# Fitting a nanobody to ClpS, one side chain at a time

This site on ClpS, the bacterial ATP-dependent Clp protease adapter protein, poses a problem of mixed chemistry. Oily methionine, valine and leucine side chains sit beside a polar loop and a helix bearing several histidines. A binder has to cover this surface while paying for the water it strips from polar groups.

Target sequence: MANDPREREDHEGDLATQKKRKVEKVRRYKVLLHNDNYTTMEFVVLVLVKFFHRTDTEATHIMLSVHHKGSGVAGVYTKDVAETKVTQVQSFARQHGMPLRLSAEPE

Starting nanobody: QLQLVESGGGLVQAGGSMRLSCAASGSISNASSGWHRQAPGKQRELVAAIWGETTLYDDSVKGRFTISRDNTKNTVYLQMNSLKVEDTAVYYCARTRSDTFGRSKYWGQGTQVTVSS

This is the structural model for those sequences.
């Protein structure tokens, strides 16, 4: 049974105390990294570890994929979290002199 | 300007092995190097990449192909084992200009690999 974040309800026994649980499907957004000719490979790995909680190995694989394919998925989140990640990471990049671009789009 | 020269291609029977080499005219120790392939009528696709000690493989070649490099010879290798007819393609060596993660800047001319049944 798909539900929003409402509480589960029981329907057993006492009719007045039954609760229904409803889980609402949450729309998922991909956070994409886009390659450029100025951001360093080491910086991209740092970003993936720091903000997307990837292991060093996972971060390097994602970085290499972006390098060879033009873009790649850093993570998948709810819309608000994905948009926050884009803003935070781009601000961090600019503070370090990197033009790294991210975007969020529906999964 | 960096030059890349591929060698080692040719004709091989299915199940066989072959090693491709990509000699670079300059240091490759800090760059990402990769092998791509293009089969007739298909788009060029990444086969394998190496940066530092980390390697990445296309799923279709995992367990069969190994990318490696020898920094003293400025050479990147692709060892191809258990070759299949569908591995038939022109194989290209590619390398980044520097430590940036932009698109590969330097490409070899390609070497033909043909796998016969």
């Amino acid at each position: 049974m798909a539900n929003d974040p409402r509480e589960r309800e029981d329907h057993e026994g006492d009719l007045a105390t039954q609760k229904k649980r409803k889980v609402e499907k949450v729309r998922r957004y991909k956070v994409l990294l886009h390659n450029d000719n100025y951001t360093t490979m080491e910086f991209v790995v740092l970003v993936l570890v720091k903000f997307f909680h990837r292991t060093d190995t996972e971060a390097t694989h994602i970085m290499l994929s972006v390098h060879h394919k033009g873009s790649g998925v850093a993570g998948v989140y709810t819309k608000d979290v994905a948009e926050t990640k884009v803003t935070q990471v781009q601000s961090f990049a600019r503070q370090h002199g990197m033009p790294l671009r991210l975007s969020a789009e529906p999964e | 300007q960096l030059q890349l020269v591929e060698s080692g291609g040719g004709l091989v029977q299915a199940g066989g092995s072959m090693r491709l080499s990509c000699a670079a005219s300059g240091s490759i120790s800090n760059a990402s190097s990769g092998w791509h392939r293009q089969a007739p009528g298909k788009q060029r696709e990444l086969v394998a990449a190496i940066w530092g000690e980390t390697t990445l493989y296309d799923d279709s070649v995992k367990g069969r192909f190994t990318i490696s490099r020898d920094n003293t010879k400025n050479t990147v290798y692709l060892q191809m084992n258990s070759l299949k007819v569908e591995d038939t393609a022109v194989y290209y060596c590619a390398r980044t200009r520097s430590d940036t993660f932009g698109r590969s800047k330097y490409w070899g001319q390609g070497t033909q690999v043909t796998v016969s049944s």

All structures and binding effects here are computed, not measured, and may be mistaken. Each step makes one swap in the running best. Residues are numbered sequentially along each chain, without an antibody numbering scheme.

## Step 1: W51I

W51I, in the binder's CDR2 loop, underperforms in silico. Trp51 lies across the target's Met41, Glu42, Val45, Thr60, Met63 and Leu64. The isoleucine variant cannot be placed reliably, so its contacts are unknown. Trp51 stays.

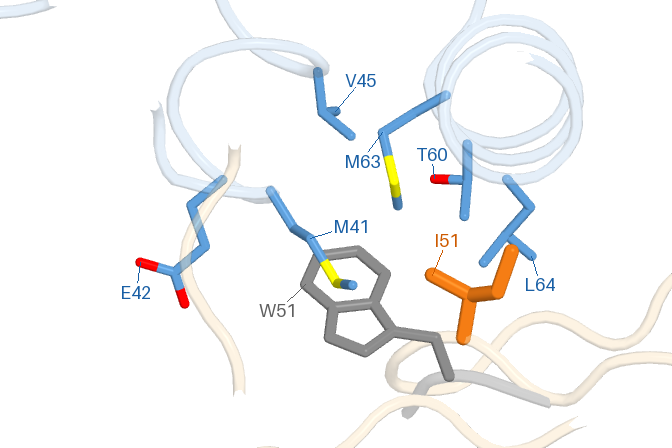
W51I overlaid on the earlier pose, with the old side chain gray, the new one orange and target residues, including Met41 and Leu64, blue. Each close-up shows one of several predicted models, with close polar atoms joined by dashes; the text counts only contacts that most of the models share.

## Step 2: W51V

W51V is a predicted loss, again without a trustworthy pose. Valine and isoleucine both branch next to the backbone, a shape that may fit poorly where tryptophan meets the target's helices.

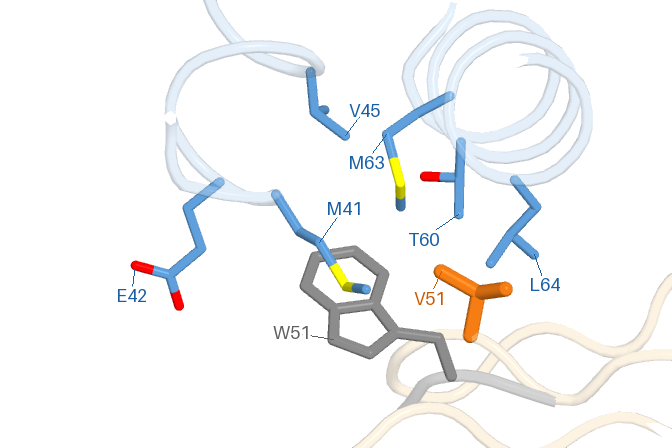
W51V overlaid on the earlier pose, near target Met41, Met63 and Leu64.

## Step 3: G102S

G102S, in CDR3, brings a predicted gain and is carried forward. Serine preserves glycine's backbone hydrogen bonds to target Asp36 and His67, and it also touches and hydrogen-bonds to target Asn37. This seems to outweigh the loss of binder Thr100's bond to the Asn37 backbone.

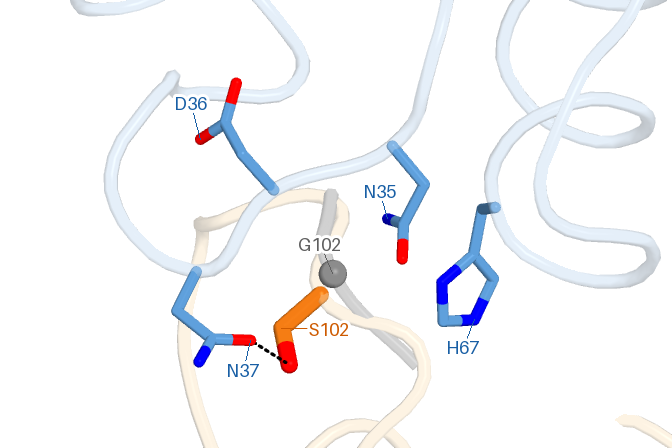
G102S with target Asn35, Asp36, Asn37 and His67.

## Step 4: K105F

K105F, further along CDR3, outperforms the running best in silico and is kept. Lysine rests against target His67, whereas phenylalanine covers both His67 and His68, and a flat ring plausibly suits these histidine rings.

The surroundings adjust too. Binder Ser32 and His36 pick up hydrogen bonds to His68, and binder Leu46 reaches target Lys69, while some packing on target Met41 and Asp36 is lost.

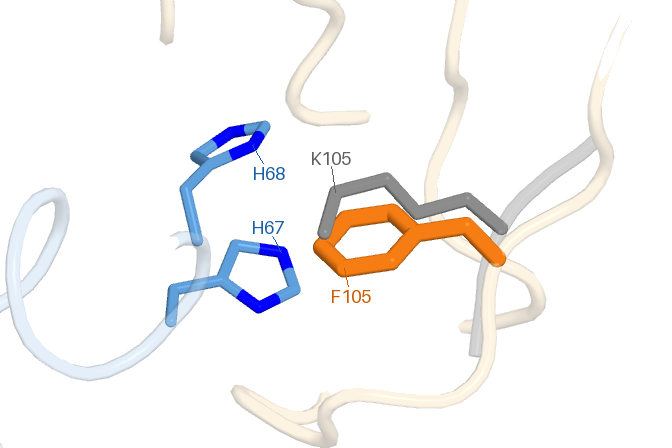
K105F beside target His67 and His68.

## Step 5: F101Y

F101Y gives a predicted loss. In CDR3, Phe101 occupies a pocket that includes target Met41, Val44, Met63, Val66 and Leu100. Tyrosine retains these contacts and adds a hydrogen bond to the backbone of target His34. That bond may not repay the cost of removing a hydroxyl from water and making room for it.

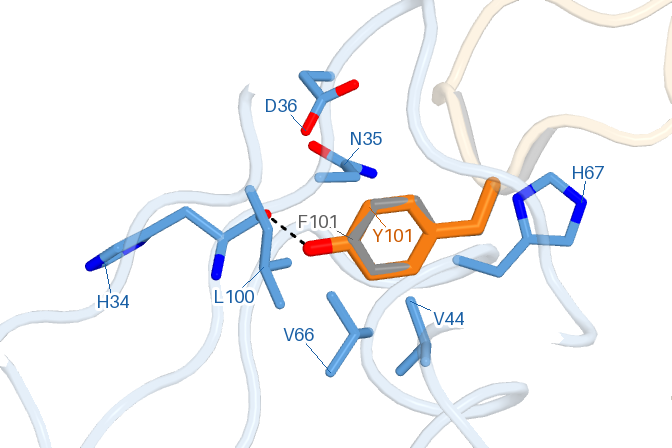
F101Y among target His34, Val44, Val66 and Leu100.

## Step 6: F101H

With F101H, the predicted loss is large. Histidine forms hydrogen bonds to target Asp36 but gives up phenylalanine's packing against target His34, Met41, Met63 and Leu100. The pocket appears to value nonpolar contact above extra polar bonds.

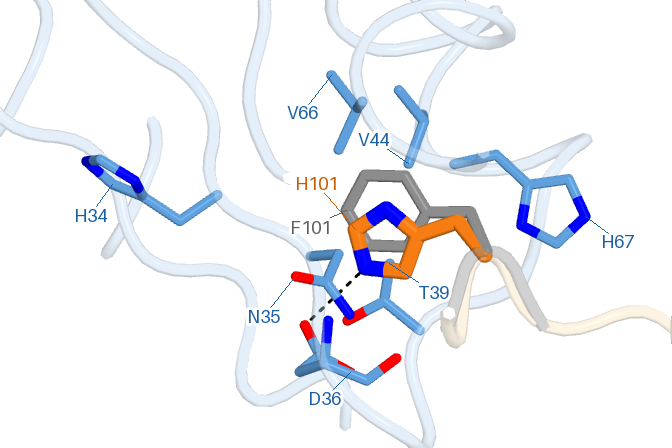
F101H among target Asp36, Thr39, Val44 and Val66.

## Step 7: F105W

F105W underperforms in silico, so Phe105 remains. Both rings lie against target His67 and His68, and the contacts do not explain the difference.

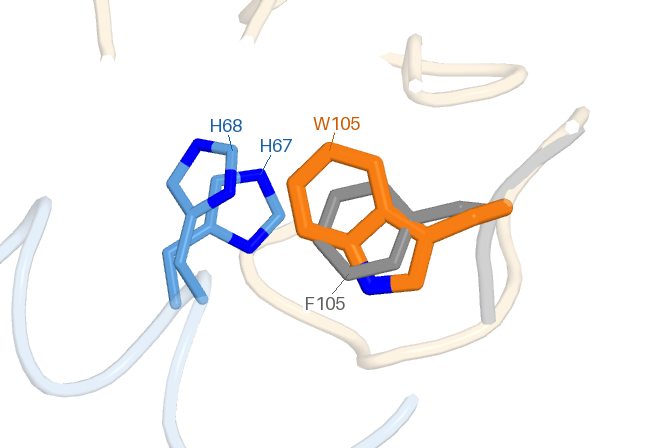
F105W beside target His67 and His68.

## Step 8: F101I

F101I yields a predicted gain and joins the running best. Isoleucine no longer reaches target His34 or Leu100, but it holds on to target Met41, Val44, Met63 and Val66, adds Asp36, and keeps the backbone bond to Thr39. Elsewhere, binder Arg103 gains a bond to the target's His68 backbone, and binder Trp51 leaves target Val45. The pocket seems to need nonpolar bulk without requiring a ring.

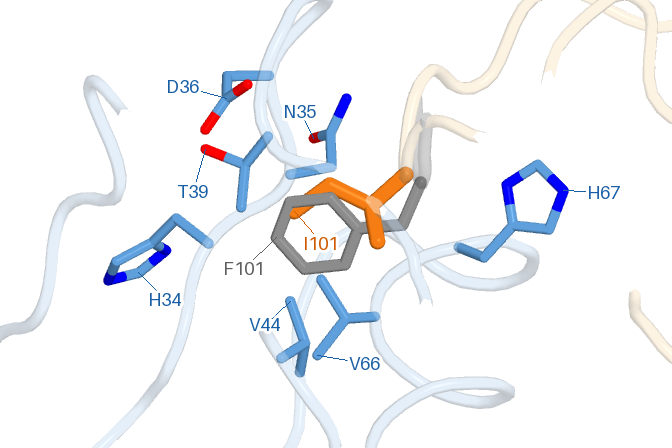
F101I among target Asp36, Thr39, Val44 and Val66.

## Step 9: T96Y

T96Y underperforms by a wide margin in silico. Thr96, near the start of CDR3, sits against target His67, while the tyrosine variant has no dependable placement. A large ring may simply lack room here.

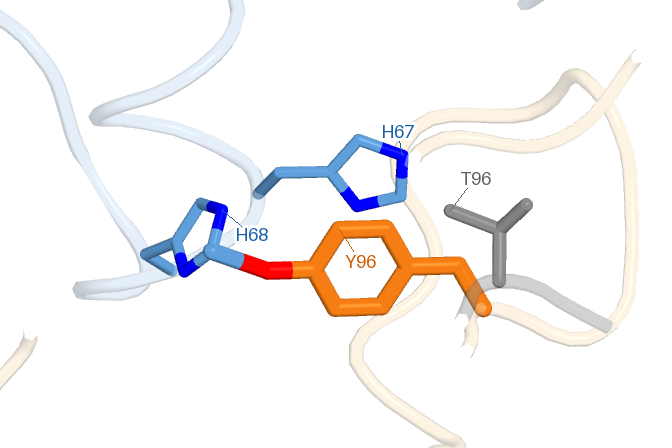
T96Y near target His67 and His68.

## Step 10: W51L

W51L outperforms in silico and is adopted. Of tryptophan's broad footprint, leucine retains only target Leu64. Binder Leu56 gains contact with target His61, while hydrogen bonds from binder Thr55 and Ser102 to target His61 and Asn37, respectively, drop out.

These contacts do not readily explain the gain. Leucine branches further from the backbone than isoleucine or valine, which may help, although those swaps were made in an earlier design.

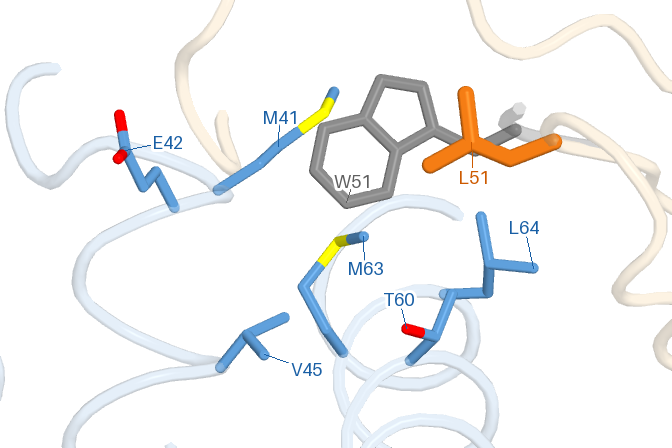
W51L with target Met41, Thr60, Met63 and Leu64.

## Step 11: T96G

T96G is a predicted gain and is carried forward. Threonine contacts target Met41 and His67, whereas glycine only grazes His67. However, both hydrogen bonds lost in the previous step return. Taken with the tyrosine result, this suggests that less bulk here lets the rest of the interface settle.

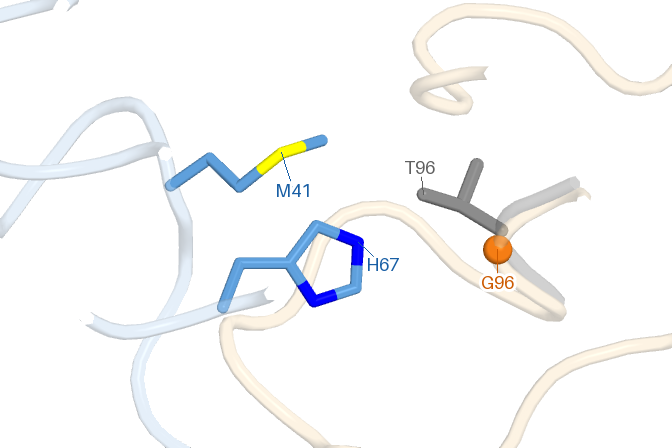
T96G near target Met41 and His67.

## Step 12: F105Q

A large predicted loss follows F105Q. Glutamine trades the ring's packing on target His67 and His68 for a hydrogen bond to His68, and binder His36 loses its own bond to that residue. A new bond from binder Arg103 to the target's Lys69 backbone apparently cannot compensate.

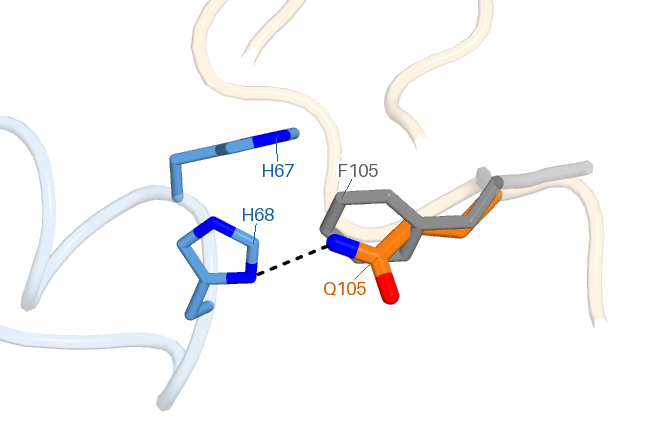
F105Q beside target His67 and His68.

## Step 13: L56I

L56I, in CDR2, comes out about level in silico, and Leu56 stays. Isoleucine keeps target His61 and Leu64 but misses Ser65, which suggests that this last contact is dispensable.

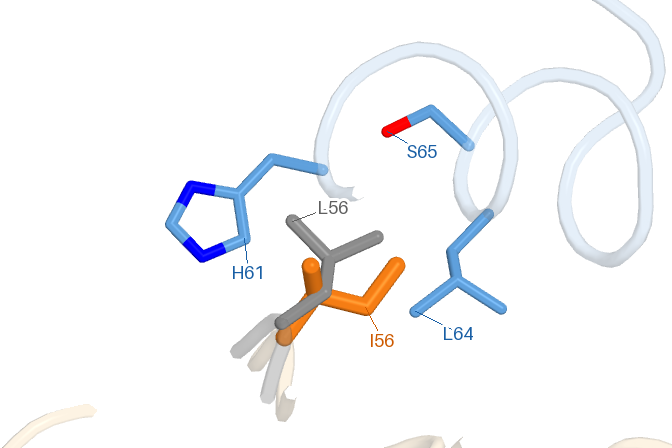
L56I with target His61, Leu64 and Ser65.

## Step 14: F105N

F105N underperforms heavily in silico. Where phenylalanine covers target His67 and His68, asparagine merely brushes His67, and binder His36 again loses its bond to His68. Neither amide seems able to stand in for the ring.

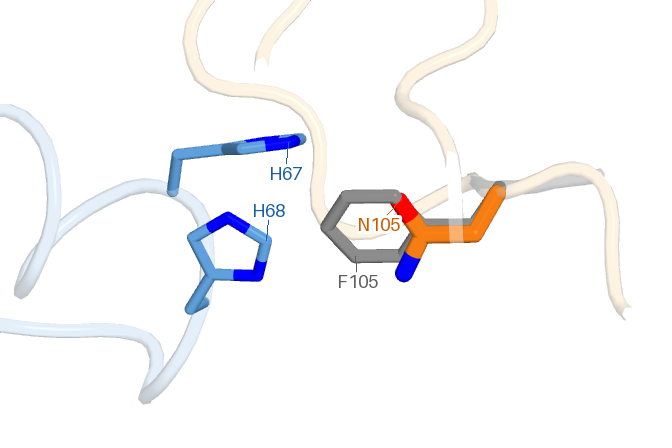
F105N beside target His67 and His68.

## Step 15: G34T

G34T, in CDR1, produces a large predicted loss. Glycine scarcely meets target His68, while threonine presses against it. Binder Ser32 gains a bond to target His67, but binder His36 loses its bond to His68, and binder Ala49 and Leu56 lose their packing on His68 and target Ser65, respectively. The added side chain probably disturbs a close fit around His68.

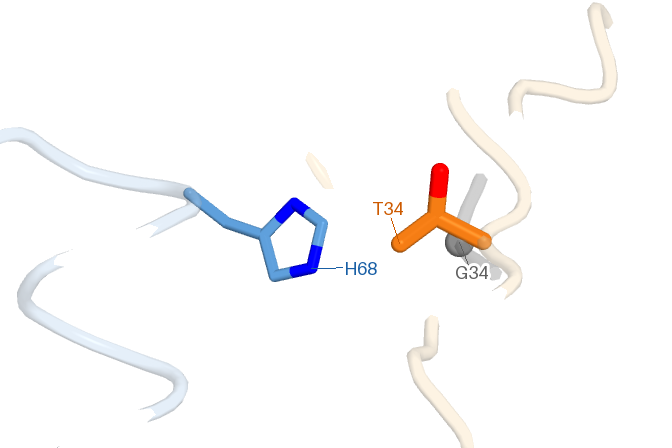
G34T next to target His68.

## Step 16: R103G

R103G, in CDR3, leaves the prediction essentially unchanged and is not adopted. Arginine lies along target Asn35, Lys69 and Gly70 and bonds to the His68 backbone, whereas glycine makes only glancing contacts. Arginine's contacts may barely cover the cost of immobilizing a long, flexible side chain.

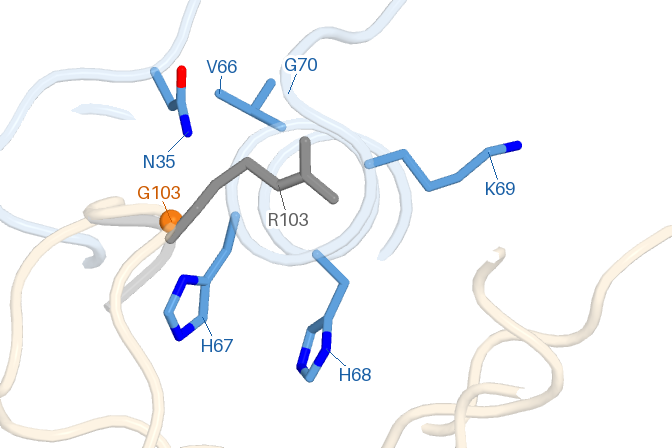
R103G with target Asn35, His68, Lys69 and Gly70.

## Step 17: S102K

S102K registers a predicted loss. Lysine maintains the backbone bonds and still touches target Asn37, but lacks serine's hydrogen bond to it. Binder Thr100 also slips off Asn37, and binder Thr55 loses its bond to target His61. A short hydroxyl side chain seems the better match.

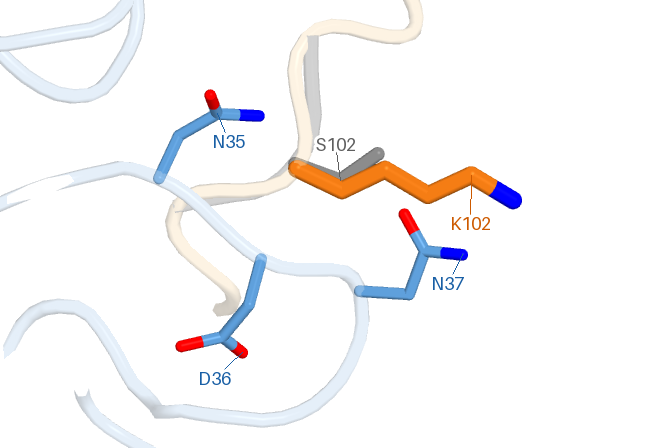
S102K with target Asn35, Asp36 and Asn37.

## Step 18: T100N

T100N, in CDR3, roughly ties the running best in silico, so Thr100 remains. Both residues contact target Asn37 and Tyr38. Asparagine exchanges packing on target Thr39 for a bond to the Asn37 backbone, apparently an even trade.

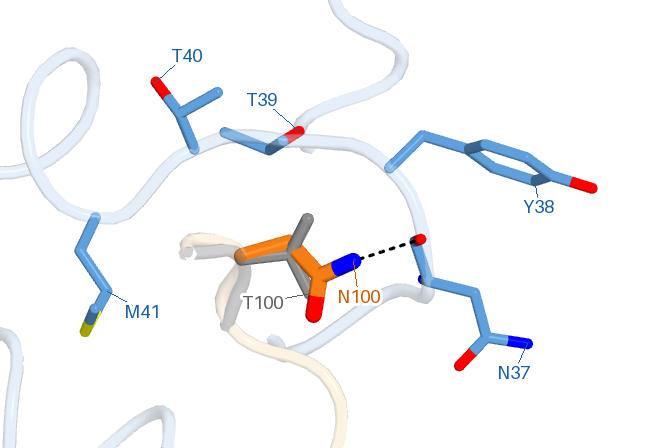
T100N along target Asn37, Tyr38 and Thr39.

## Step 19: R103T

R103T makes little predicted difference, and Arg103 stays. Threonine replaces arginine's wider reach with packing and a hydrogen bond at target Asn35 alone. As with glycine, the position looks tolerant.

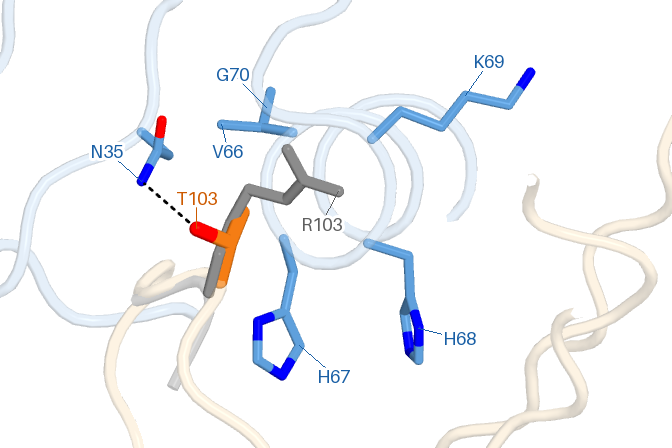
R103T with target Asn35, His68, Lys69 and Gly70.

## The resulting design

The overall best combines G102S, K105F, F101I, W51L and T96G. It far outperforms the start in silico, and its interface is modelled with confidence.

Final nanobody: QLQLVESGGGLVQAGGSMRLSCAASGSISNASSGWHRQAPGKQRELVAAILGETTLYDDSVKGRFTISRDNTKNTVYLQMNSLKVEDTAVYYCARGRSDTISRSFYWGQGTQVTVSS

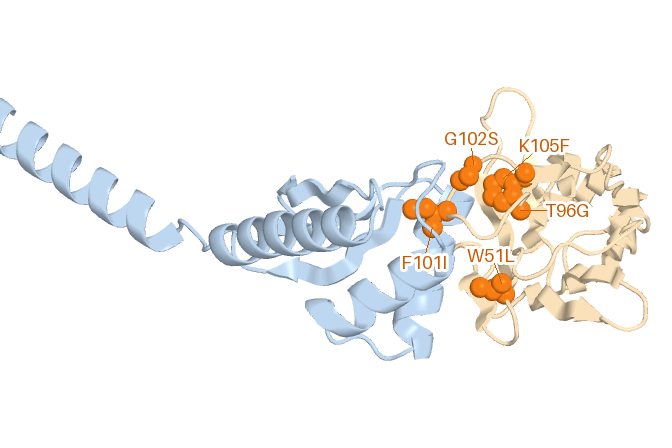
The final complex, with ClpS pale blue, the nanobody pale orange and the side chains that differ from the start as orange spheres.

## What ClpS wants from a binder

The predictions favor a CDR3 whose backbone, at Asp99, Ile101 and Ser102, pairs with that of target Met41, Thr39 and Asp36. Binder position 101 does best with a nonpolar side chain in the pocket: isoleucine ranks above phenylalanine, while tyrosine and histidine rank below it despite their added hydrogen bonds. At binder position 102, the preference is for serine, which can bond to target Asn37.

Against target His67 and His68, the models favor phenylalanine at binder position 105 over lysine, tryptophan and especially the amides. They also favor leaving room nearby, with glycine at binder positions 34 and 96. Threonine at 34 and tyrosine at 96 carry large predicted penalties.

In CDR2, the predictions prefer leucine at 51 against target Leu64 and disfavor isoleucine and valine there, at least in the starting design. Binder positions 56, 100 and 103 tolerate the swaps tried, so a contact in a model does not by itself show that a side chain is needed.